The target is small ribosomal subunit protein uS3 from Clostridium perfringens.

Target sequence: MGQKVHPHGLRVGVIKDWDAKWYADKKNFADNLIEDQQIRKFIKKELFSAGIAKIEIERSAKRVKLNIHTAKPGVIIGKGGSGIERLKASLKNIIAEKNVLINIVEVKNAETNAQLMAENIAAQLEKRISFRRAMKQTIQRAMKAGTLGVKTACSGRLGGAEIARTEQYNEGTIPLQTIRADIDYGFAEADTTYGKIGVKVWVYNGEVLPTKKVEKKEEANA

Starting nanobody, numbered sequentially along the chain: QGQLVESGGGLVQPGGSLRLSCADAGDSFRTNTMAWYRQAPGKERELVARIMVNRNTYYADFVKGRFTISRDNAKSTLYLQMNSLKPEDTAMYYCARYQKDRVTGEWNNYWGQGTRVTVSA

Here is the predicted structure of the unmutated complex.
């Protein structure tokens, strides 16, 4: 009967992103963390073609609930739910003696989802598409879809260069110093013949305003 | 639930001007980014301009200084002043409120029905 401590309170410096929601003592914490990592690794690999933006893991006594955020829910679910049943069966090999509940959540705006954008850029680099073209086209699609700002950065031997460097492009507003800013972040790696290239994407969505009514002045100084 | 109602569209000669208005009947105008989008026949809907709560603005490259977005928070009204209109500006123009969905946490545009702008060659 230890004090309930939500994992969010233990590991989160950012209020809006909760990937795990559970508590455990020190021994069960380590086991659960290893299990979470195995679950995330398995799902990202097995369901890569569906585009996995986020995996939220909730744990209670003997229950593990997975909220899988995907661009293509039909790919995961399969005909008559056959994909879901296969996924459950595979996860039982990882999640010993616990009930597994899988919930599929659609990402309707995949073109402005930072994780999916980063994975798309990385995939293009592995196919030897120009990093500048991949980065700029991704920014343009996201801006056209209505996001408020996008930044992309690639680090490594860009274009096969001998010396590693970082190049970045942005468009719109990216208020990285604004605490209330809702910024979606994604990271992926591209395995190229010249080594790994790190891909980072930031998508600015807007400010998360207090739940109380906002009656502030209209003329904010720039 | 807010309803967005656009007005001010019409037929105009190349080089002419129009001022579009969008009234937001709901209570979400003052706390959200507002935008104008357009959609020409056979093309995808595209951003024209947006204006944030703090009045920071963004314009698509094709605007090139010809359009000005503004907002009147007291009247819950969004404006688009369009000058030096070209035939390629012919489209249905939509007002949008960019807002976080309370159920999914995803940011979405909430659309009006649009107002048609025709720039005849």
């Amino acid at each position: 009967m230890g004090q309930k401590v939500h994992p969010h309170g233990l590991r989160v410096g950012v209020i809006k992103d909760w990937d795990a929601k559970w508590y455990a003592d020190k021994k069960n914490f380590a086991d659960n963390l290893i299990e979470d990592q195995q679950i995330r690794k398995f799902i990202k690999k097995e369901l890569f073609s569906a585009g996995i933006a986020k995996i939220e893991i909730e744990r209670s006594a003997k229950r593990v609930k997975l909220n899988i955020h995907t661009a293509k829910p039909g790919v995961i679910i399969g005909k008559g739910g056959s994909g879901i049943e296969r996924l459950k069966a595979s996860l039982k090999n990882i999640i010993a003696e616990k009930n597994v509940l899988i919930n599929i959540v659609e990402v309707k705006n995949a073109e402005t989802n930072a994780q999916l954008m980063a994975e798309n850029i990385a995939a293009q680099l592995e196919k030897r598409i120009s990093f500048r073209r991949a980065m700029k086209q991704t920014i343009q699609r996201a801006m056209k879809a209505g996001t408020l700002g996008v930044k992309t950065a690639c680090s490594g031997r860009l274009g096969g260069a001998e010396i590693a460097r970082t190049e970045q492009y942005n468009e719109g507003t990216i208020p990285l110093q604004t605490i209330r800013a809702d910024i979606d972040y994604g990271f992926a790696e591209a395995d190229t013949t010249y080594g790994k290239i790190g891909v980072k994407v930031w998508v600015y969505n807007g400010e998360v305003l207090p739940t109380k009514k906002v009656e502030k002045k209209e003329e904010a100084n720039a | 639930q807010g309803q967005l109602v656009e007005s001010g569209g019409g037929l105009v000669q190349p080089g002419g001007s129009l001022r579009l208005s969008c009234a937001d009947a709901g209570d979400s105008f003052r706390t959200n980014t507002m935008a104008w989008y357009r959609q020409a026949p056979g093309k995808e809907r595209e951003l024209v301009a947006r204006i944030m709560v703090n009045r920071n603005t963004y314009y698509a490259d094709f605007v090139k200084g010809r359009f000005t977005i503004s907002r009147d928070n007291a009247k819950s009204t969004l404006y688009l002043q369009m000058n030096s209109l070209k035939p390629e500006d012919t489209a249905m123009y939509y007002c949008a409120r960019y807002q976080k969905d309370r159920v999914t946490g995803e940011w979405n545009n909430y659309w009006g029905q649009g107002t048609r702008v025709t720039v005849s060659a």

All structures and outcomes here are a structural model's predictions, plausible but never measured.

Step 1. The binder carrying T31V/R50W is predicted to underperform the starting sequence, which remains the working design. The edits make CDR1 and CDR2 more hydrophobic, but neither version docks reliably, so no contacts explain the drop.

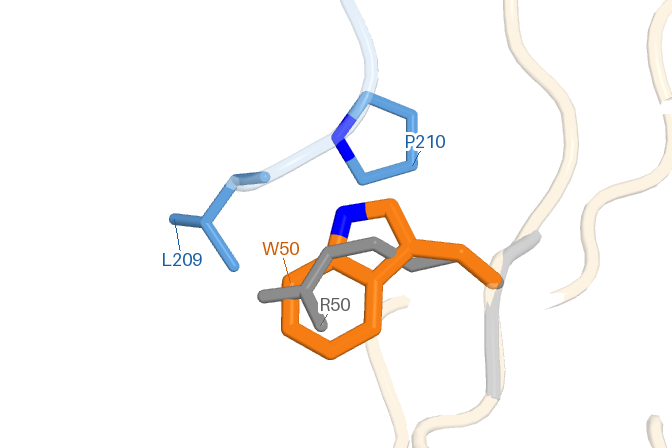
R50W near target Leu209 and Pro210, with the old binder overlaid on the new pose (old side chain gray, new orange, target blue). Dashes in these pictures mark polar contacts in a single prediction; some don't hold up in repeat predictions, and the text doesn't count them.

Step 2. The T33L/K100R change decreases predicted affinity. It removes a CDR1 hydroxyl and keeps a positive charge in CDR3, and the binder's placement stays uncertain.

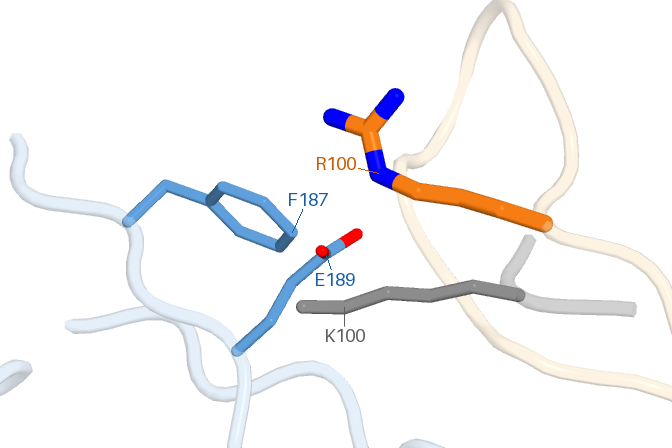
K100R near target Phe187 and Glu189, old binder overlaid.

Step 3. It would seem that Y98I/W107Y/N109H leaves modelled affinity lower. Two CDR3 aromatics shrink and an amide becomes an imidazole, again without a dependable pose to interpret.

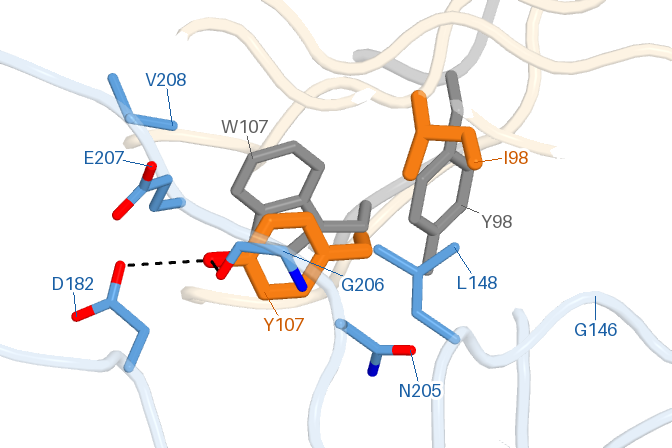
W107Y and Y98I with target Gly146, Asp182 and Asn205.

Step 4. With T33F/N108F, the binder is expected to grip the target worse. Replacing two small polar groups with phenyl rings does not settle it onto a site.

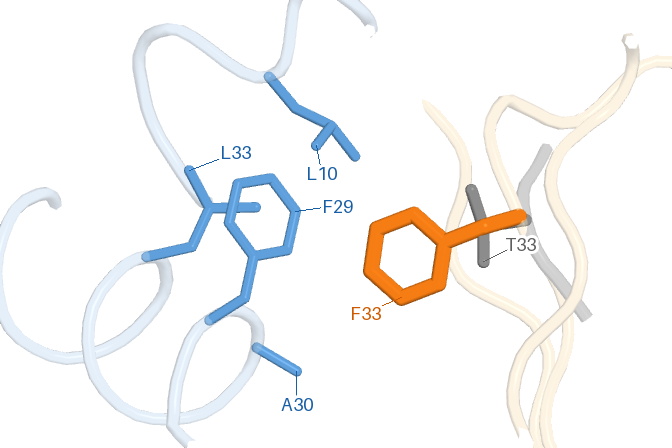
T33F near target Leu10, Phe29 and Leu33, old binder overlaid.

Step 5. The binder carrying R30S/Y98R/E106Q is predicted to far outperform the start and becomes the working design. A defined pose appears. In CDR3, Arg98 lies against target Gly146 and hydrogen-bonds to its backbone, as well as to the backbone and side chain of target Asn205. Binder Gln106 bonds to the backbone of target Glu106 and Lys108, while Ser30 in CDR1 makes no lasting contact. Both new CDR3 side chains are hydrogen-bond donors, which plausibly suits exposed carbonyls, though no edit can be credited alone.

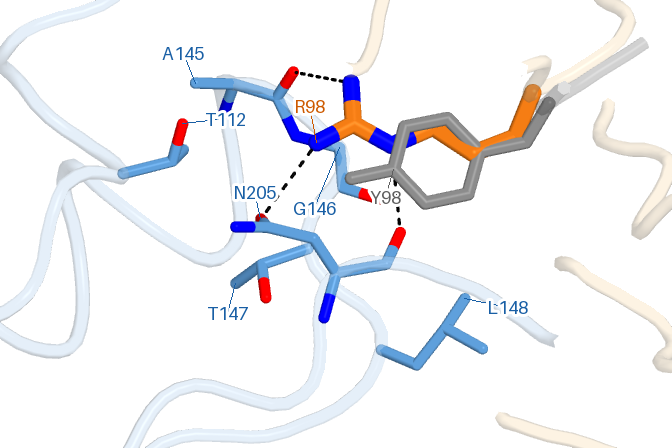
Y98R with target Ala145, Gly146 and Asn205.

Step 6. Within the binder, S30D/W107H decreases predicted affinity. Trp107 in CDR3 lay along target residues 205 to 208; the smaller histidine covers only Asn205 of that stretch and bonds to target Asp182. Binder Asp30 forms a salt bridge with target Lys212 but sits near target Glu215. Lost packing, including that of binder Arg50 and Met52 on target Leu148, may outweigh the new polar contacts.

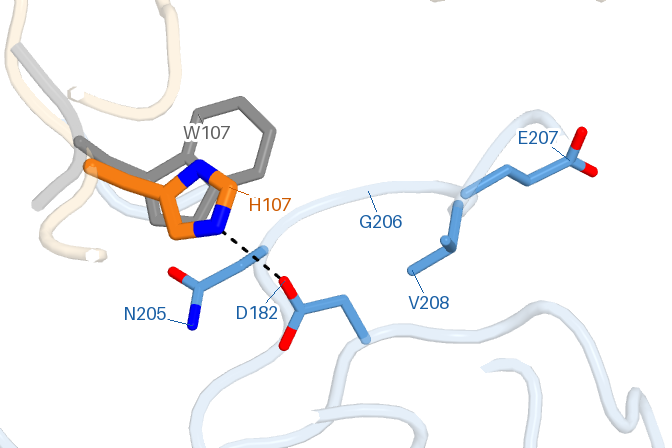
W107H with target Asp182 and Asn205 through Val208.

Step 7. M52H/Y58M/W107N appears to leave computed affinity far lower. In CDR2, Met52 had rested on target Leu148 and Glu207, and Tyr58 on target Met143, Glu171 and Gly172. With these two and binder Trp107 replaced, the model can no longer place the nanobody with confidence.

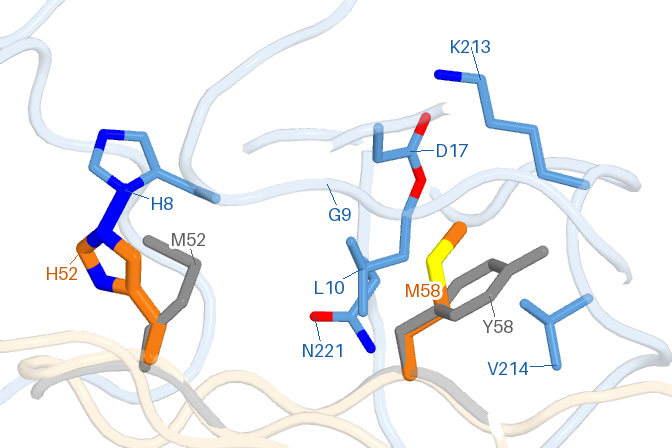
Y58M and M52H near target His8, Leu10 and Val214, old binder overlaid.

Step 8. With T33S/Q106E, the predicted grip is much worse. Thr33 in CDR1 touched target Leu148 and bonded to target Glu207; serine, a methyl shorter, only grazes the leucine. The binder's new Glu106 keeps the bond to the target Lys108 backbone and adds one to target Asn109, but loses the other backbone bond. The pose shifts, and binder Met52 and Val53 leave target Glu207.

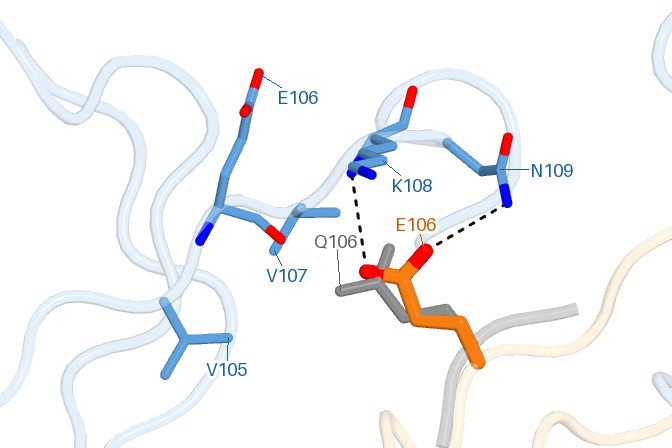
Q106E with target Val105 through Asn109.

Step 9. The binder carrying T31W/T33H/R98S is predicted to fall far short of the working design. Bulky rings replace the CDR1 threonines that met target Leu209 and Leu148, and serine is probably too short for the bonds binder Arg98 made. No reliable pose remains to separate these effects.

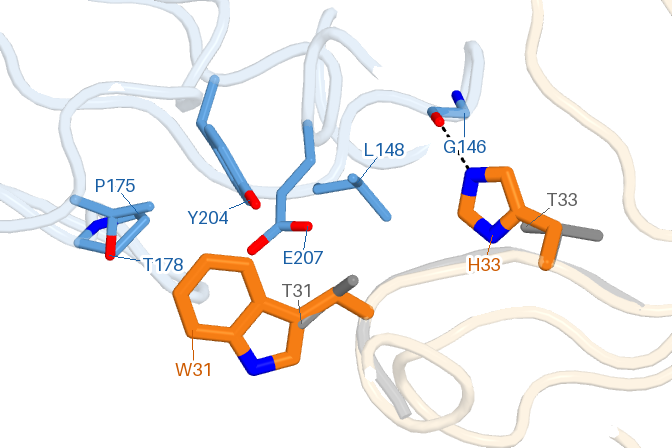
T31W and T33H near target Leu148, Tyr204 and Glu207, old binder overlaid.

Step 10. The V53S/N54D change in CDR2 increases predicted affinity and is carried forward. Binder Val53 leaned on target Glu207 and bonded to it through its own backbone. Ser53 keeps that bond and adds one from its hydroxyl, a good partner for a carboxylate. Binder Asp54 puts a like charge near the same glutamate, which asparagine only brushed, so the serine is the likelier contributor, though it is not tested alone.

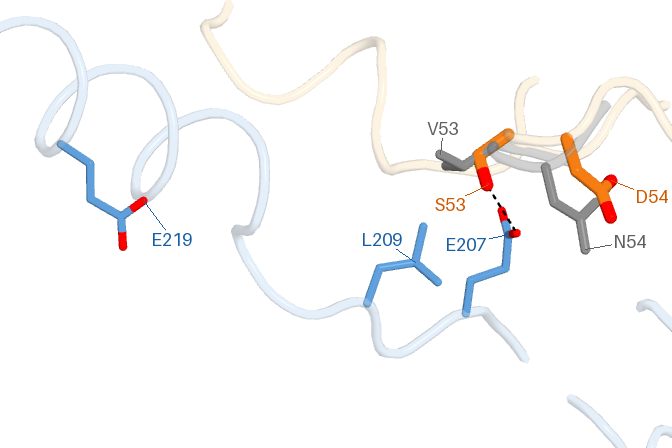
V53S and N54D with target Glu207, Leu209 and Glu219.

Step 11. It would seem that S28T/N108F leaves modelled affinity slightly higher, and both edits join the working design. Binder position 28 has no stable target contact before or after, and Phe108 gives up the asparagine's bond to target Asn109. Elsewhere, binder Thr104 settles against target Val105 and binder Arg98 loses its bond to target Gly146. The contacts do not clearly explain the small gain.

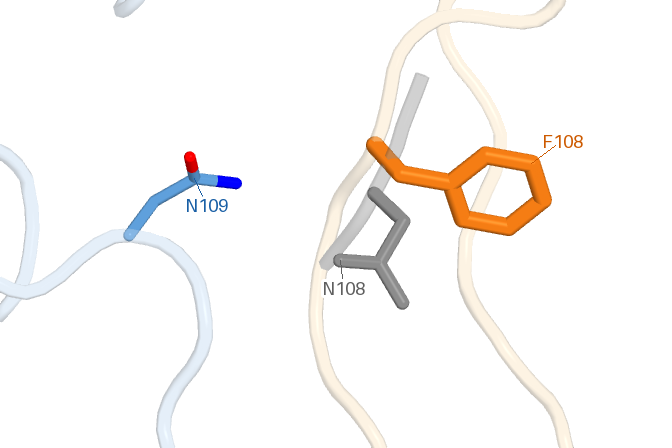
N108F with target Asn109.

Step 12. With R50L/Y58L/Q106Y, the binder is expected to hold the target far less well. Its Leu50 still touches target Leu148 but cannot bond to that backbone as arginine did. Its Leu58 keeps target Met143 but loses the tyrosine's packing and bond with target Glu171. Its Tyr106 trades two backbone bonds for contact with target His69. Hydrophobic contact seems a poor substitute for these polar links.

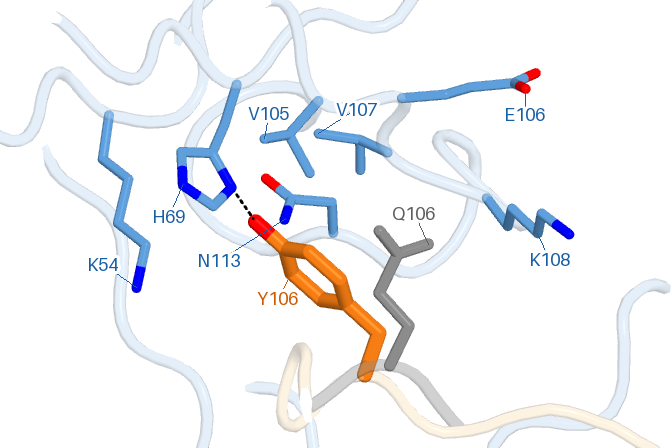
Q106Y with target His69, Glu106 and Lys108.

Step 13. The binder carrying Y58K/R98N is predicted to underperform the working design by a wide margin. It adopts a different pose, with its Lys58 paired with target Glu85 and its Asn98 bonded to the backbone of target Gly78 and Gly80. The former links to target Glu171 and Asn205 may have helped define the site.

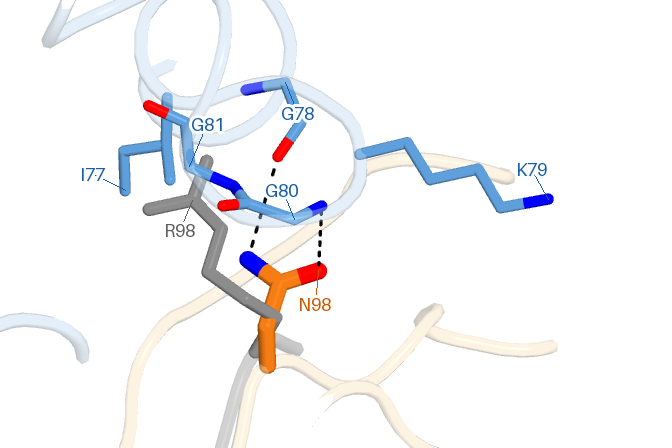
R98N near target Gly78, Lys79 and Gly80, old binder overlaid.

Step 14. Within CDR2, R50M/M52T sharply decreases predicted affinity. Met50 lies against target Leu148, Gly172 and Thr173 but lacks the arginine's bond to the target backbone. Binder Met52 had spanned target Leu148, Thr173 and Glu207, whereas threonine only skims the surface, suggesting that reach matters here.

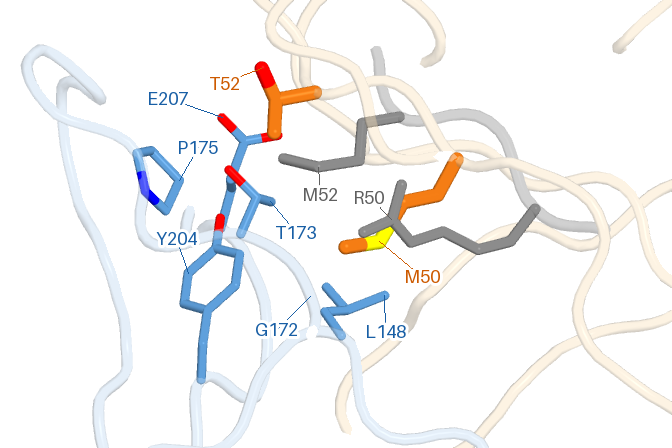
M52T and R50M with target Leu148, Thr173 and Glu207.

Step 15. M52F/Q106E appears to leave computed affinity lower. Binder Phe52 meets the same three residues as methionine. The new glutamate gains contacts along target residues 107 to 109 but loses the bond to the target Glu106 backbone, perhaps because a carboxylate cannot donate to a carbonyl. Binder Asn56 also loses its bond to target Thr173.

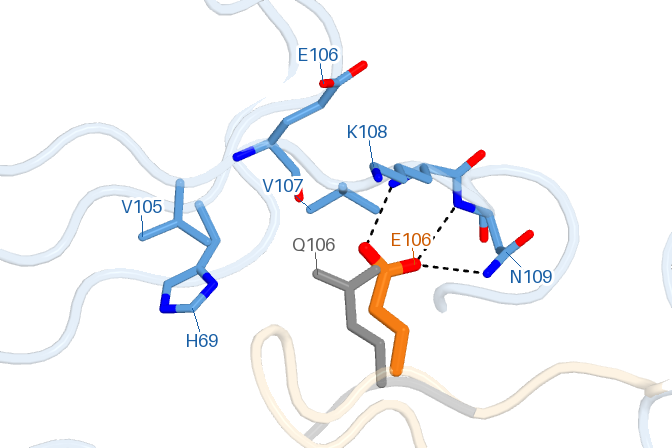
Q106E with target His69, Glu106, Lys108 and Asn109.

Step 16. With S53V/R98F/K100R, the modelled grip is far worse. Binder Phe98 rests on target Asn205 without the arginine's hydrogen bond, while binder Arg100 preserves the lysine's salt bridge to target Asp182. The pose shifts, and binder positions 33 and 53 both lose their bonds to target Glu207, a likely part of the cost.

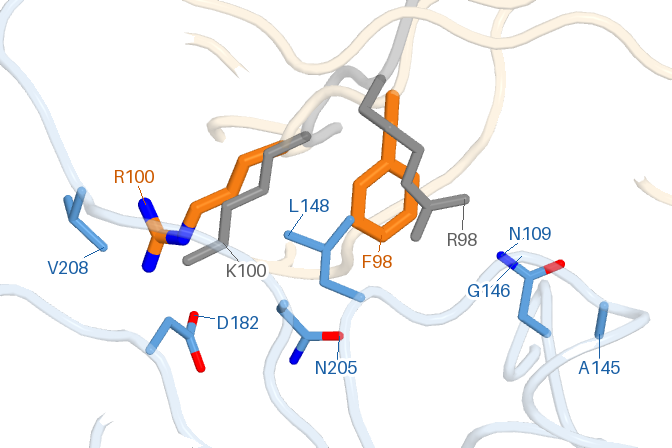
R98F and K100R with target Gly146, Asp182 and Asn205.

Step 17. The binder carrying S53V/N56D/Q106E is predicted to bind less well than the working design. Its Val53 touches target Glu207 and Leu209 but lacks the hydroxyl bond, and its Asp56 hardly reaches target Thr173, the asparagine's partner. Glutamate at binder 106 again misses the target Glu106 backbone. Each edit removes a side-chain donor, which may be their shared weakness.

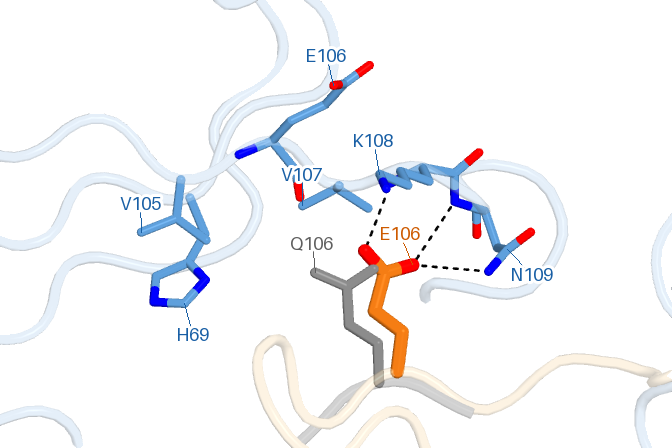
Q106E with target Glu106, Val107, Lys108 and Asn109.

Step 18. The T31Y/Y58H change greatly decreases predicted affinity. Binder Tyr31 leaves target Leu209 for target Arg180, Pro210 and Lys213. Binder His58 touches target Gly172 in place of Met143 and Glu171. The pose shifts and binder Met52 comes off target Leu148 and Thr173, so the new CDR1 contacts apparently fail to offset a loosened CDR2.

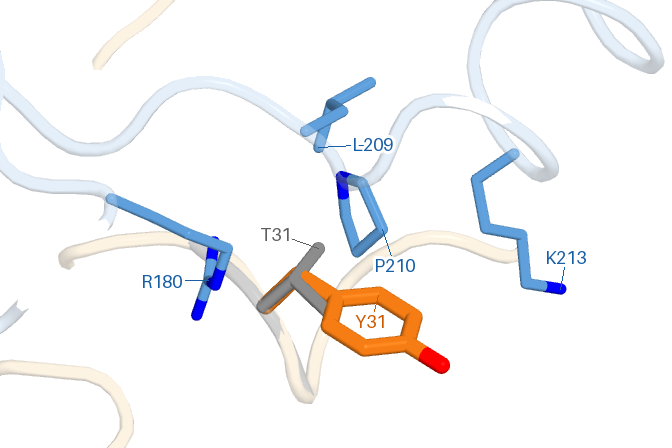
T31Y near target Arg180, Pro210 and Lys213, old binder overlaid.

The best design is the one from step 11, carrying S28T/R30S/V53S/N54D/Y98R/E106Q/N108F. Its interface is confidently modelled, and it is predicted to bind far better than the start.

Final sequence: QGQLVESGGGLVQPGGSLRLSCADAGDTFSTNTMAWYRQAPGKERELVARIMSDRNTYYADFVKGRFTISRDNAKSTLYLQMNSLKPEDTAMYYCARRQKDRVTGQWFNYWGQGTRVTVSA

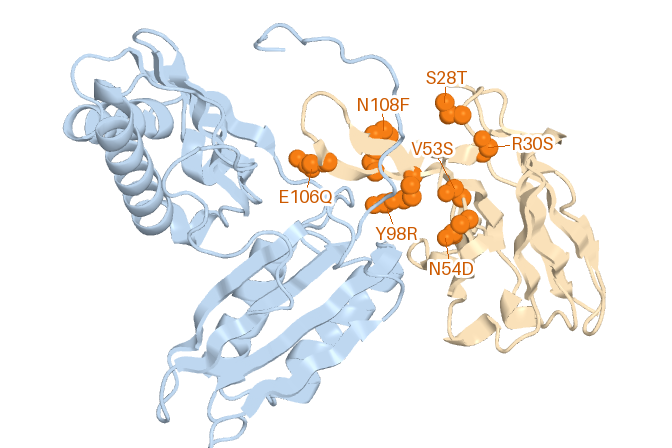
The final complex, with the target pale blue, the binder pale orange and side chains that differ from the start as orange spheres.

The predictions favor a binder that offers hydrogen-bond donors to this target's backbone and acidic side chains. In CDR3, that means Arg98 for the backbone of target Asn205 and Gln106 for that of target Glu106 and Lys108. A positive charge at binder 100 pairs with target Asp182, and the broad ring of binder Trp107 bonds to that aspartate while covering target residues 205 to 207.

In CDR1 and CDR2, they favor small hydroxyl residues at 33 and 53 for target Glu207, with Thr33 and the long Arg50 and Met52 gathered around target Leu148. Binder Thr31 meets target Leu209, binder Asn56 bonds to target Thr173, and binder Tyr58 supplies a ring for target Met143 and a hydroxyl for target Glu171.

They disfavor glutamate at binder 106, bulky rings at 31 and 33, smaller residues at 107, and replacement of Arg50, Tyr58 or Arg98. Every step combines edits, so these preferences are inferences, strongest where they recur.